Scientist: The target is the potassium binding protein Kbp from Enterobacteriaceae: MGNIAGISSVDDQVKTTTPAAESQFYTVKSGDTLSAISKQVYGNANLYNKIFEANKPMLKSPEKIYPGQVLRIPEE

The starting antibody Fv is: VH: QVQLQESGAGLVKPSETLSLTCGVAGGGGGVVVDSWIRQPPGKGLEWIGEIDDDGDTAYNPSLKSRVTISVDTSKSQFSLKLSSVTAADTAVYYCARREEYRGRLVGFTYWGQGTLVTVSS VL: DIQMTQSPSILSASVGDRVTITCRASQSISKSLAWYQQKPGKAPTLVIYDASILQSGVPSRFSGTESGTEFTLTISSLQPDDFATYYCQQYYDLPITFGQGTKLEIK

Predicted structure:
Amino acid sequence: MGNIAGISSVDDQVKTTTPAAESQFYTVKSGDTLSAISKQVYGNANLYNKIFEANKPMLKSPEKIYPGQVLRIPEE
Amino acid sequence: QVQLQESGAGLVKPSETLSLTCGVAGGGGGVVVDSWIRQPPGKGLEWIGEIDDDGDTAYNPSLKSRVTISVDTSKSQFSLKLSSVTAADTAVYYCARREEYRGRLVGFTYWGQGTLVTVSS
Amino acid sequence: DIQMTQSPSILSASVGDRVTITCRASQSISKSLAWYQQKPGKAPTLVIYDASILQSGVPSRFSGTESGTEFTLTISSLQPDDFATYYCQQYYDLPITFGQGTKLEIK
């Protein structure tokens, strides 16, 4: 487990860590909804609120997403 | 309109597996998630788990070790298996569907009529 | 898990009364809350979703509001058809959880 140079080991403290700067990101495509994106990125359409909350204030409401927006996808 | 119908044995012996099927008629497009929900007589509602049309599941942690939900898209059905049942599993079992509204999954718009399953020797 | 605490457990009222049922979430759930009506021997039916939006076909005497983590179902002038058990339900995060229910009965 170790994706970052200079860090050895498992869990440990570290350090990380998957970078989550390393956070996953998703670029909105035409026809997407937050529930559909949630299904794609988590396997679970119920988690759209986690995406919405992580992307405020860029997102003003869950239904107002537009192609080209880059959304941060937080860990479950 | 979407119609859901539960079927399966109404009597199950302790330690055996409860098995139910929900037939789904109607509906279409968009994100949907189908659930099993139960209600012991005279008591409240408990969500058991859910499945989507790709077969991805999520289960109530309190039941997760005993629950399997599966889907058969060719028959427009999804099913529940609950293993190692006891009298505490006696309940009316409902299947129910949540649909997407304005980009978000919302509450359970469609419910089956429910089927009583009694766990008894 | 998100707990939904519903009050009162039993509410006695007369036709024509304004009644209020409260549901409190153990954490923020945004507007991801539904209300259901259930009559004896029947499945629940959706009354309100997204905290305040009336489901199609539900009479306008039903309304929902929220403030913080407290959610309220109000029936402005109680009719005979409204005596039932009411449940709130959050769909913000899994597992899906329901309130314990409020039985609304004739005084």

Every structure and effect on binding discussed here is computed, not measured.

In the first round, what comes of H:Leu105Tyr with L:Ser30Lys? I number each chain sequentially, with H: and L: for the binder's heavy and light chains and no prefix for the target.

Colleague: The pair scores far below the start, which remains the incumbent. H:Leu105, in CDR-H3, hydrogen-bonds through its backbone to Ser35 and Tyr48 and lies against Ala45, Asn46 and Tyr48, while L:Ser30 only grazes Glu53. The variant cannot be placed reliably on Kbp. Tyrosine may be too bulky for the leucine's space, but either change could be responsible.

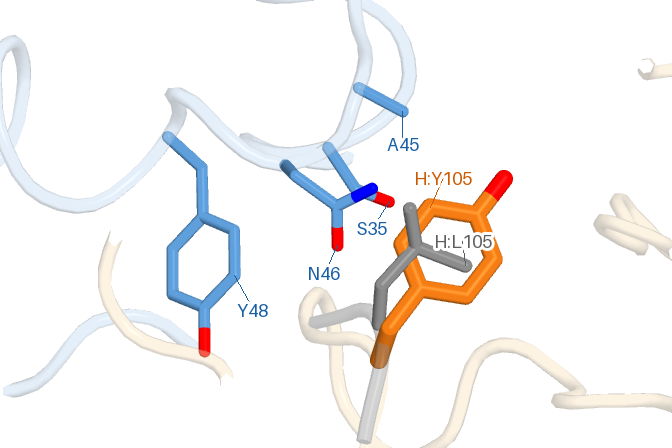
H:Leu105Tyr is shown with the old side chain in gray, the new one in orange, and target residues Ser35, Ala45, Asn46 and Tyr48 in blue. These views use one predicted model apiece and draw its polar contacts as dashes; the text goes by what most predictions agree on, which may be fewer bonds.

Scientist: What about H:Arg104Phe, next door?

Colleague: It scores level with the incumbent and is not kept. Arginine rests on Tyr48 and Pro62 and forms a salt bridge with Glu63. Phenylalanine packs against the same residues without a charge, which suggests that this salt bridge is dispensable.

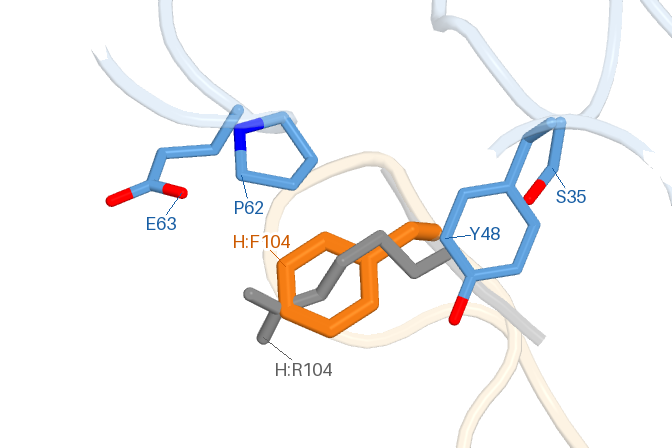
H:Arg104Phe is shown with Ser35, Tyr48, Pro62 and Glu63.

Scientist: And H:Asp54Glu together with L:Tyr91Phe?

Colleague: The calculation has no real preference, so the incumbent stays. In CDR-H2, H:Asp54's salt bridge to Lys39 dwindles to a faint contact. In CDR-L3, phenylalanine settles against Tyr48, which the tyrosine hardly reaches. Elsewhere, Ser35 trades a hydrogen bond with H:Leu105 for one with H:Glu100, and L:Tyr92 meets Lys50. Gains and losses may cancel, or each may matter little.

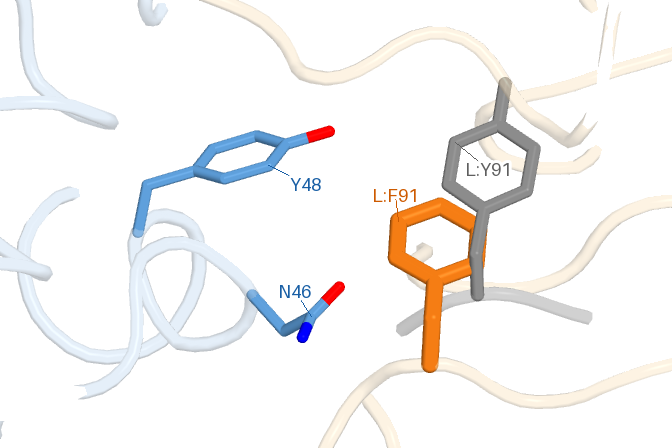
L:Tyr91Phe appears beside Asn46 and Tyr48.

Scientist: How does H:Gly103Arg fare?

Colleague: It is a better predicted binder and becomes the incumbent. Glycine offers only backbone hydrogen bonds, made to Ser35. Arginine instead bonds to the backbone of Asp32, Glu63 and Ile65 and lies along Thr33 and Glu63, while H:Val31 gains contact with Ser35. A long side chain tipped with hydrogen-bond donors plausibly suits the free carbonyls of these target loops.

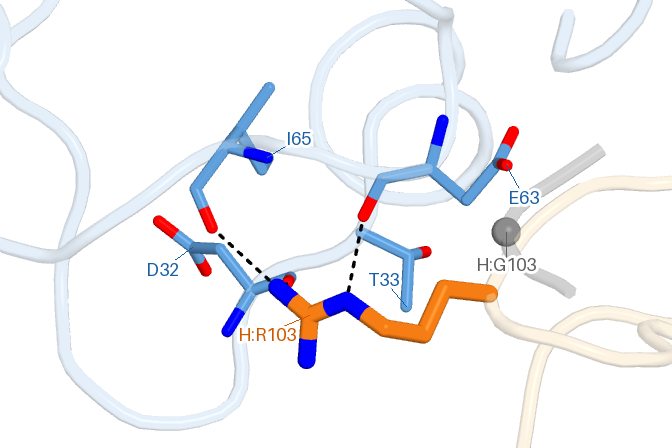
H:Gly103Arg is drawn with Asp32, Thr33, Glu63 and Ile65.

Scientist: With that arginine in place, what do H:Glu50Gln and L:Tyr92Lys do?

Colleague: They are strongly disfavored by the calculation, and both are dropped. In the incumbent, H:Glu50 hydrogen-bonds to Asn46 and L:Tyr92 leans on Asn49. The variant has no dependable bound structure. Replacing a broad ring with a positive charge near Lys50 could be costly, though this round cannot separate the changes.

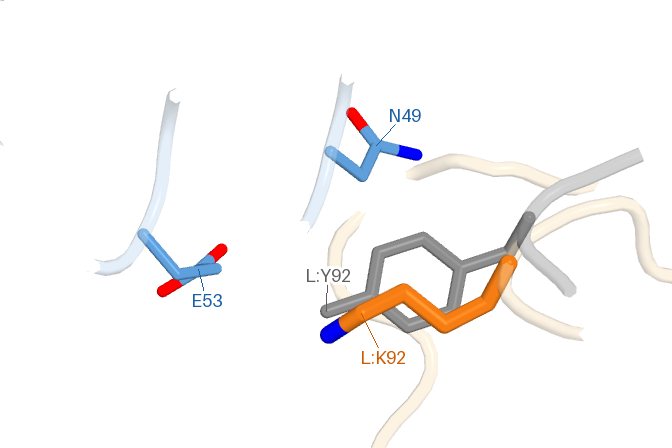
L:Tyr92Lys is shown with Asn49 and Glu53.

Scientist: Suppose CDR-H3 takes both H:Arg98Gln and H:Arg104His.

Colleague: That design scores far above the incumbent and replaces it. Glutamine preserves the hydrogen bond to Asn46. Histidine keeps the packing on Tyr48 and Pro62 and touches Glu63 without a salt bridge. Around them, L:Tyr92 gains packing and a hydrogen bond with Glu53, H:Leu105 packs against Ser35, and H:Arg103 loses its bond to Ile65. Smaller, largely neutral residues may let the loop seat better, but the credit belongs to the pair.

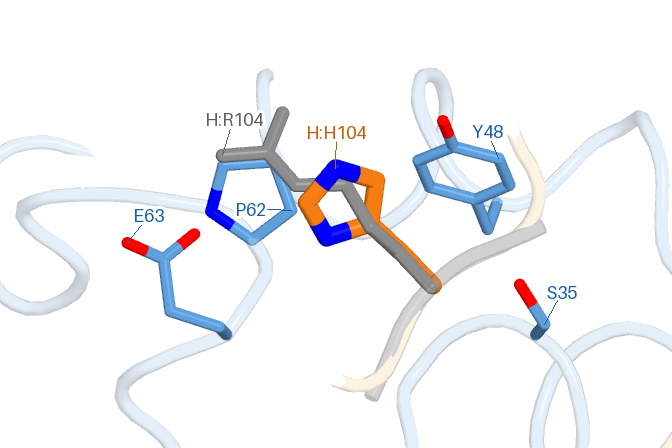
H:Arg104His appears with Ser35, Tyr48, Pro62 and Glu63.

Scientist: What happens with H:Asp34Tyr and L:Lys31Asp?

Colleague: The result is about even, and neither is carried forward. These positions, in CDR-H1 and CDR-L1, make no lasting contact with Kbp before or after, which probably explains why such different chemistry has so little effect.

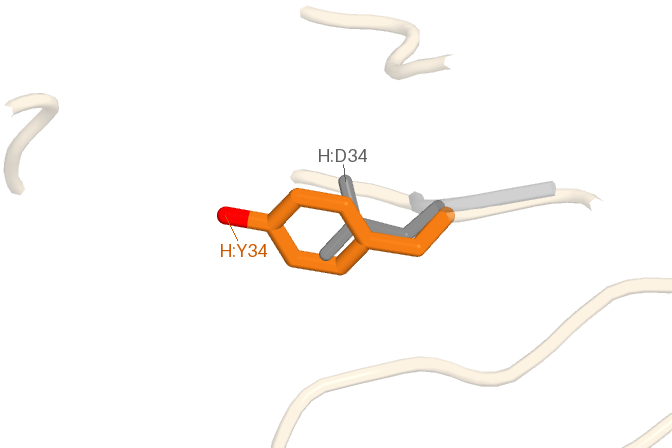
H:Asp34Tyr is shown with no target residue close enough to draw.

Scientist: And H:Arg102Tyr with L:Asp93Lys?

Colleague: That is a much poorer predicted binder, so the incumbent stands. H:Arg102 forms a salt bridge with Glu63, as L:Asp93 does with Lys50. Tyrosine merely rests on Glu63, and the new lysine, now alike in charge to Lys50, loses steady contact. H:Arg103 regains its bond to Ile65, evidently without compensating. Lost charge pairing is the likely cause, with each change's share unknown.

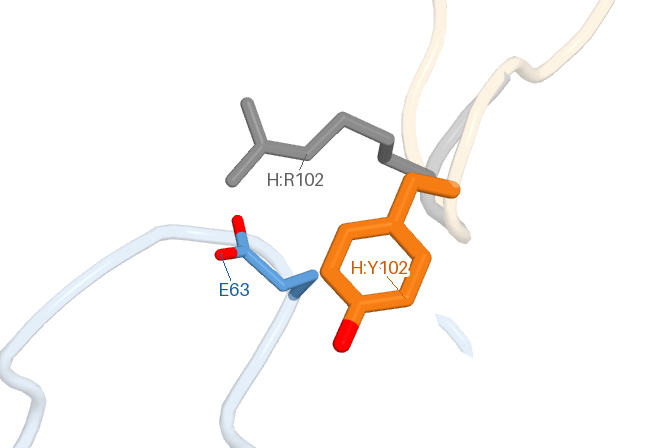
H:Arg102Tyr is drawn beside Glu63.

Scientist: What does H:Glu100Tyr do alone?

Colleague: It scores far below the incumbent and is set aside. The glutamate hydrogen-bonds to Thr33 and fits against Thr33 and Ser35, where a target loop enters a helix. With tyrosine, no convincing complex emerges. This single change implicates the position directly, though the trouble could be the ring's bulk, the lost bond or the lost charge.

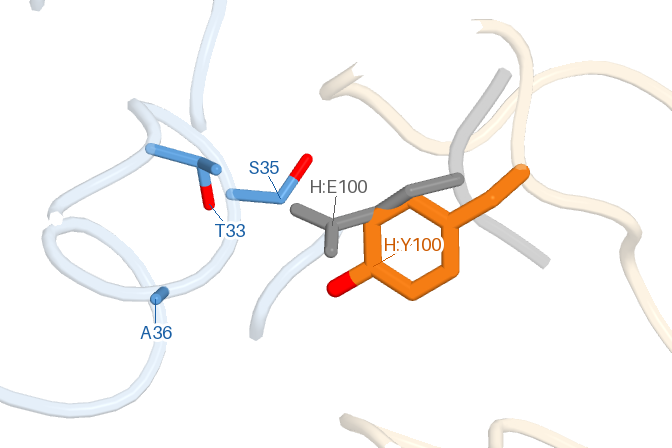
H:Glu100Tyr is shown with Thr33, Ser35 and Ala36.

Scientist: How about H:Leu105Tyr, this time with L:Ser32Asn?

Colleague: The calculation heavily disfavors the pair, and neither is kept. The incumbent's leucine nestles among Ser35, Ala45 and Asn46, and L:Ser32 hydrogen-bonds to Asn49. The variant's placement is too uncertain to read contacts from. Both rounds containing H:Leu105Tyr end this way, which casts suspicion on the tyrosine without isolating it.

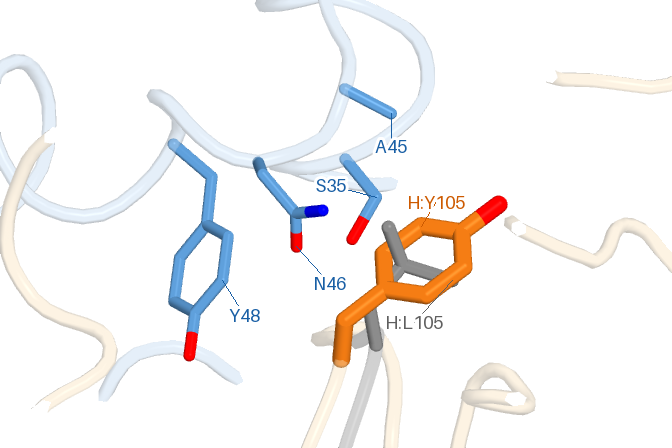
H:Leu105Tyr appears among Ser35, Ala45, Asn46 and Tyr48.

Scientist: And H:Asp54Glu by itself?

Colleague: It roughly ties with the incumbent, so aspartate stays. The longer glutamate lies against Lys39 but gives up the salt bridge. Neighboring CDR-H2 aspartates also pair with that lysine and may cushion the loss.

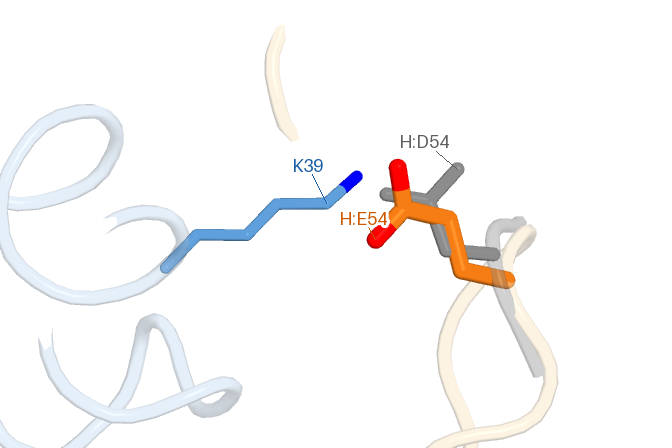
H:Asp54Glu is drawn next to Lys39.

Scientist: What if H:Glu50Gln comes with L:Ile96Phe?

Colleague: This combination is favored by the calculation and becomes the incumbent. Glutamine hydrogen-bonds to Asn44 and Asn46, just as glutamate does in the outgoing design. Phenylalanine presses on Asn46, which isoleucine only brushes, while H:Leu105 loses its packing on Asn46 and L:Leu94 its packing on Leu47. The ring may fill that space better, although neither change is tested alone. Since glutamine is acceptable here, L:Tyr92Lys looks the likelier culprit in the earlier pairing.

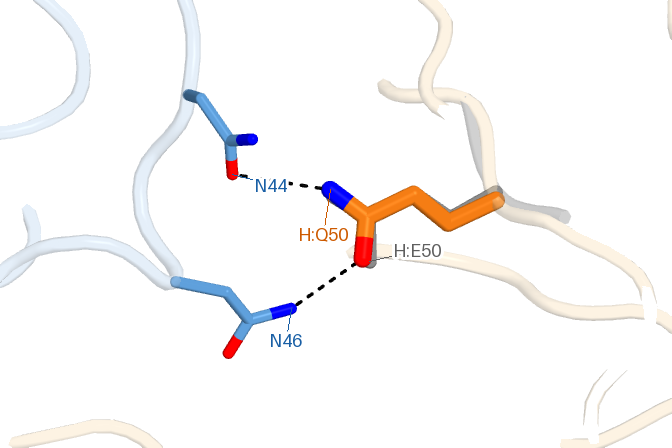
H:Glu50Gln is shown with Asn44 and Asn46.

Scientist: From there, what do H:Arg102Glu and L:Phe96Gln give?

Colleague: A far poorer predicted binder, which is discarded. Glutamate brings a like charge to Glu63, and the salt bridge becomes a marginal contact. Glutamine scarcely reaches Asn46, and the hydrogen bonds from H:Gln50 to Asn44 and H:Gln98 to Asn46 disappear. H:Leu105 shifts its packing from Ser35 to Asn46 and Tyr48, and L:Ser30 meets Asn49. Both rounds that remove H:Arg102 fare badly, suggesting that its charge matters, but each includes another change.

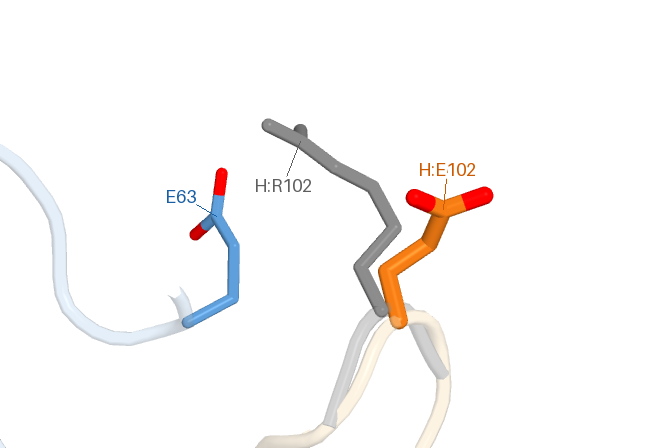
H:Arg102Glu appears beside Glu63.

Scientist: How does H:Leu105Met compare?

Colleague: It scores about the same, and leucine is retained. Methionine preserves the backbone hydrogen bonds to Ser35 and Tyr48 and the packing on Ser35 and Ala45, and also lies against Tyr48. A flexible hydrophobic chain seems to fit where tyrosine's rigid ring may not.

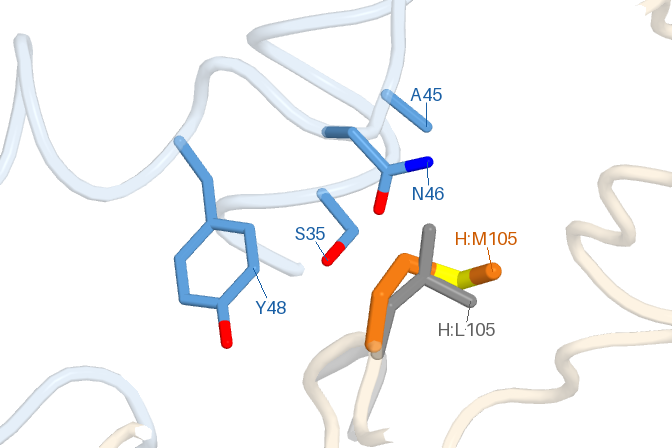
H:Leu105Met is drawn with Ser35, Ala45, Asn46 and Tyr48.

Scientist: And H:Tyr101Arg?

Colleague: It is neither favored nor disfavored, so the incumbent holds. Although the position lies between interface residues of CDR-H3, neither side chain engages Kbp consistently.

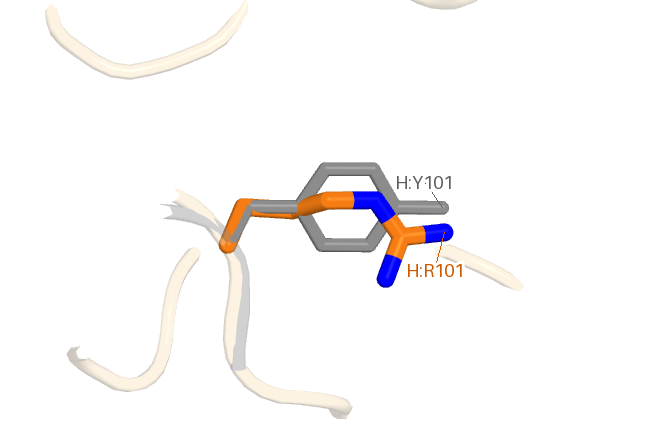
H:Tyr101Arg is shown without target residues, as none is near enough.

Scientist: Which design is best overall, and what does Kbp want from a binder?

Colleague: The best carries H:Glu50Gln, H:Arg98Gln, H:Gly103Arg, H:Arg104His and L:Ile96Phe. It scores far above the start, with a confidently modelled interface. Its sequence is: VH: QVQLQESGAGLVKPSETLSLTCGVAGGGGGVVVDSWIRQPPGKGLEWIGQIDDDGDTAYNPSLKSRVTISVDTSKSQFSLKLSSVTAADTAVYYCARQEEYRRHLVGFTYWGQGTLVTVSS VL: DIQMTQSPSILSASVGDRVTITCRASQSISKSLAWYQQKPGKAPTLVIYDASILQSGVPSRFSGTESGTEFTLTISSLQPDDFATYYCQQYYDLPFTFGQGTKLEIK

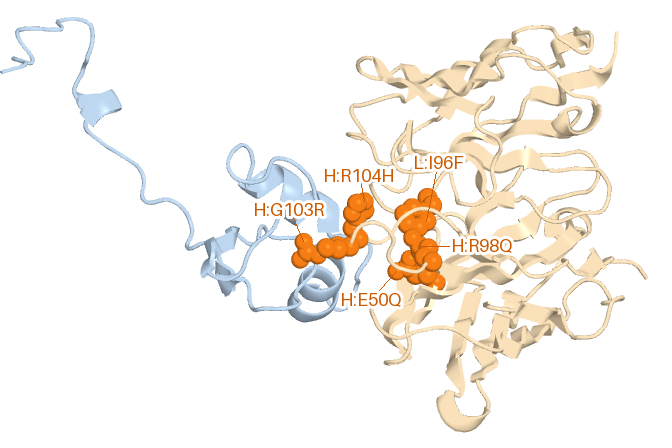
The whole final complex is shown with Kbp in pale blue, the binder in pale orange, and side chains that differ from the start as orange spheres.

Colleague: The predictions favor an interface built around CDR-H3. It has H:Glu100 bonding to Thr33, H:Arg102 pairing with Glu63, and H:Arg103, the only gain traced to a single change, reaching the backbone of Asp32 and Glu63. H:His104 covers Tyr48 and Pro62 with no apparent need for a salt bridge, and leucine or methionine suits H:105, against Ser35 and Ala45.

Around Asn46, they favor the neutral amides H:Gln50 and H:Gln98 and the ring of L:Phe96, each judged alongside another change. L:Ser32 and L:Tyr92 meet the helix bearing Asn49 and Glu53. Acidic residues face the target's lysines, with the CDR-H2 aspartates at Lys39 and L:Asp93 at Lys50.

The predictions argue most directly against tyrosine at H:100. Paired changes also warn against tyrosine at H:105, lysine at L:92 or L:93, and giving up the positive charge at H:102 or the ring at L:96. The changes tried at positions out of contact with Kbp make little computed difference.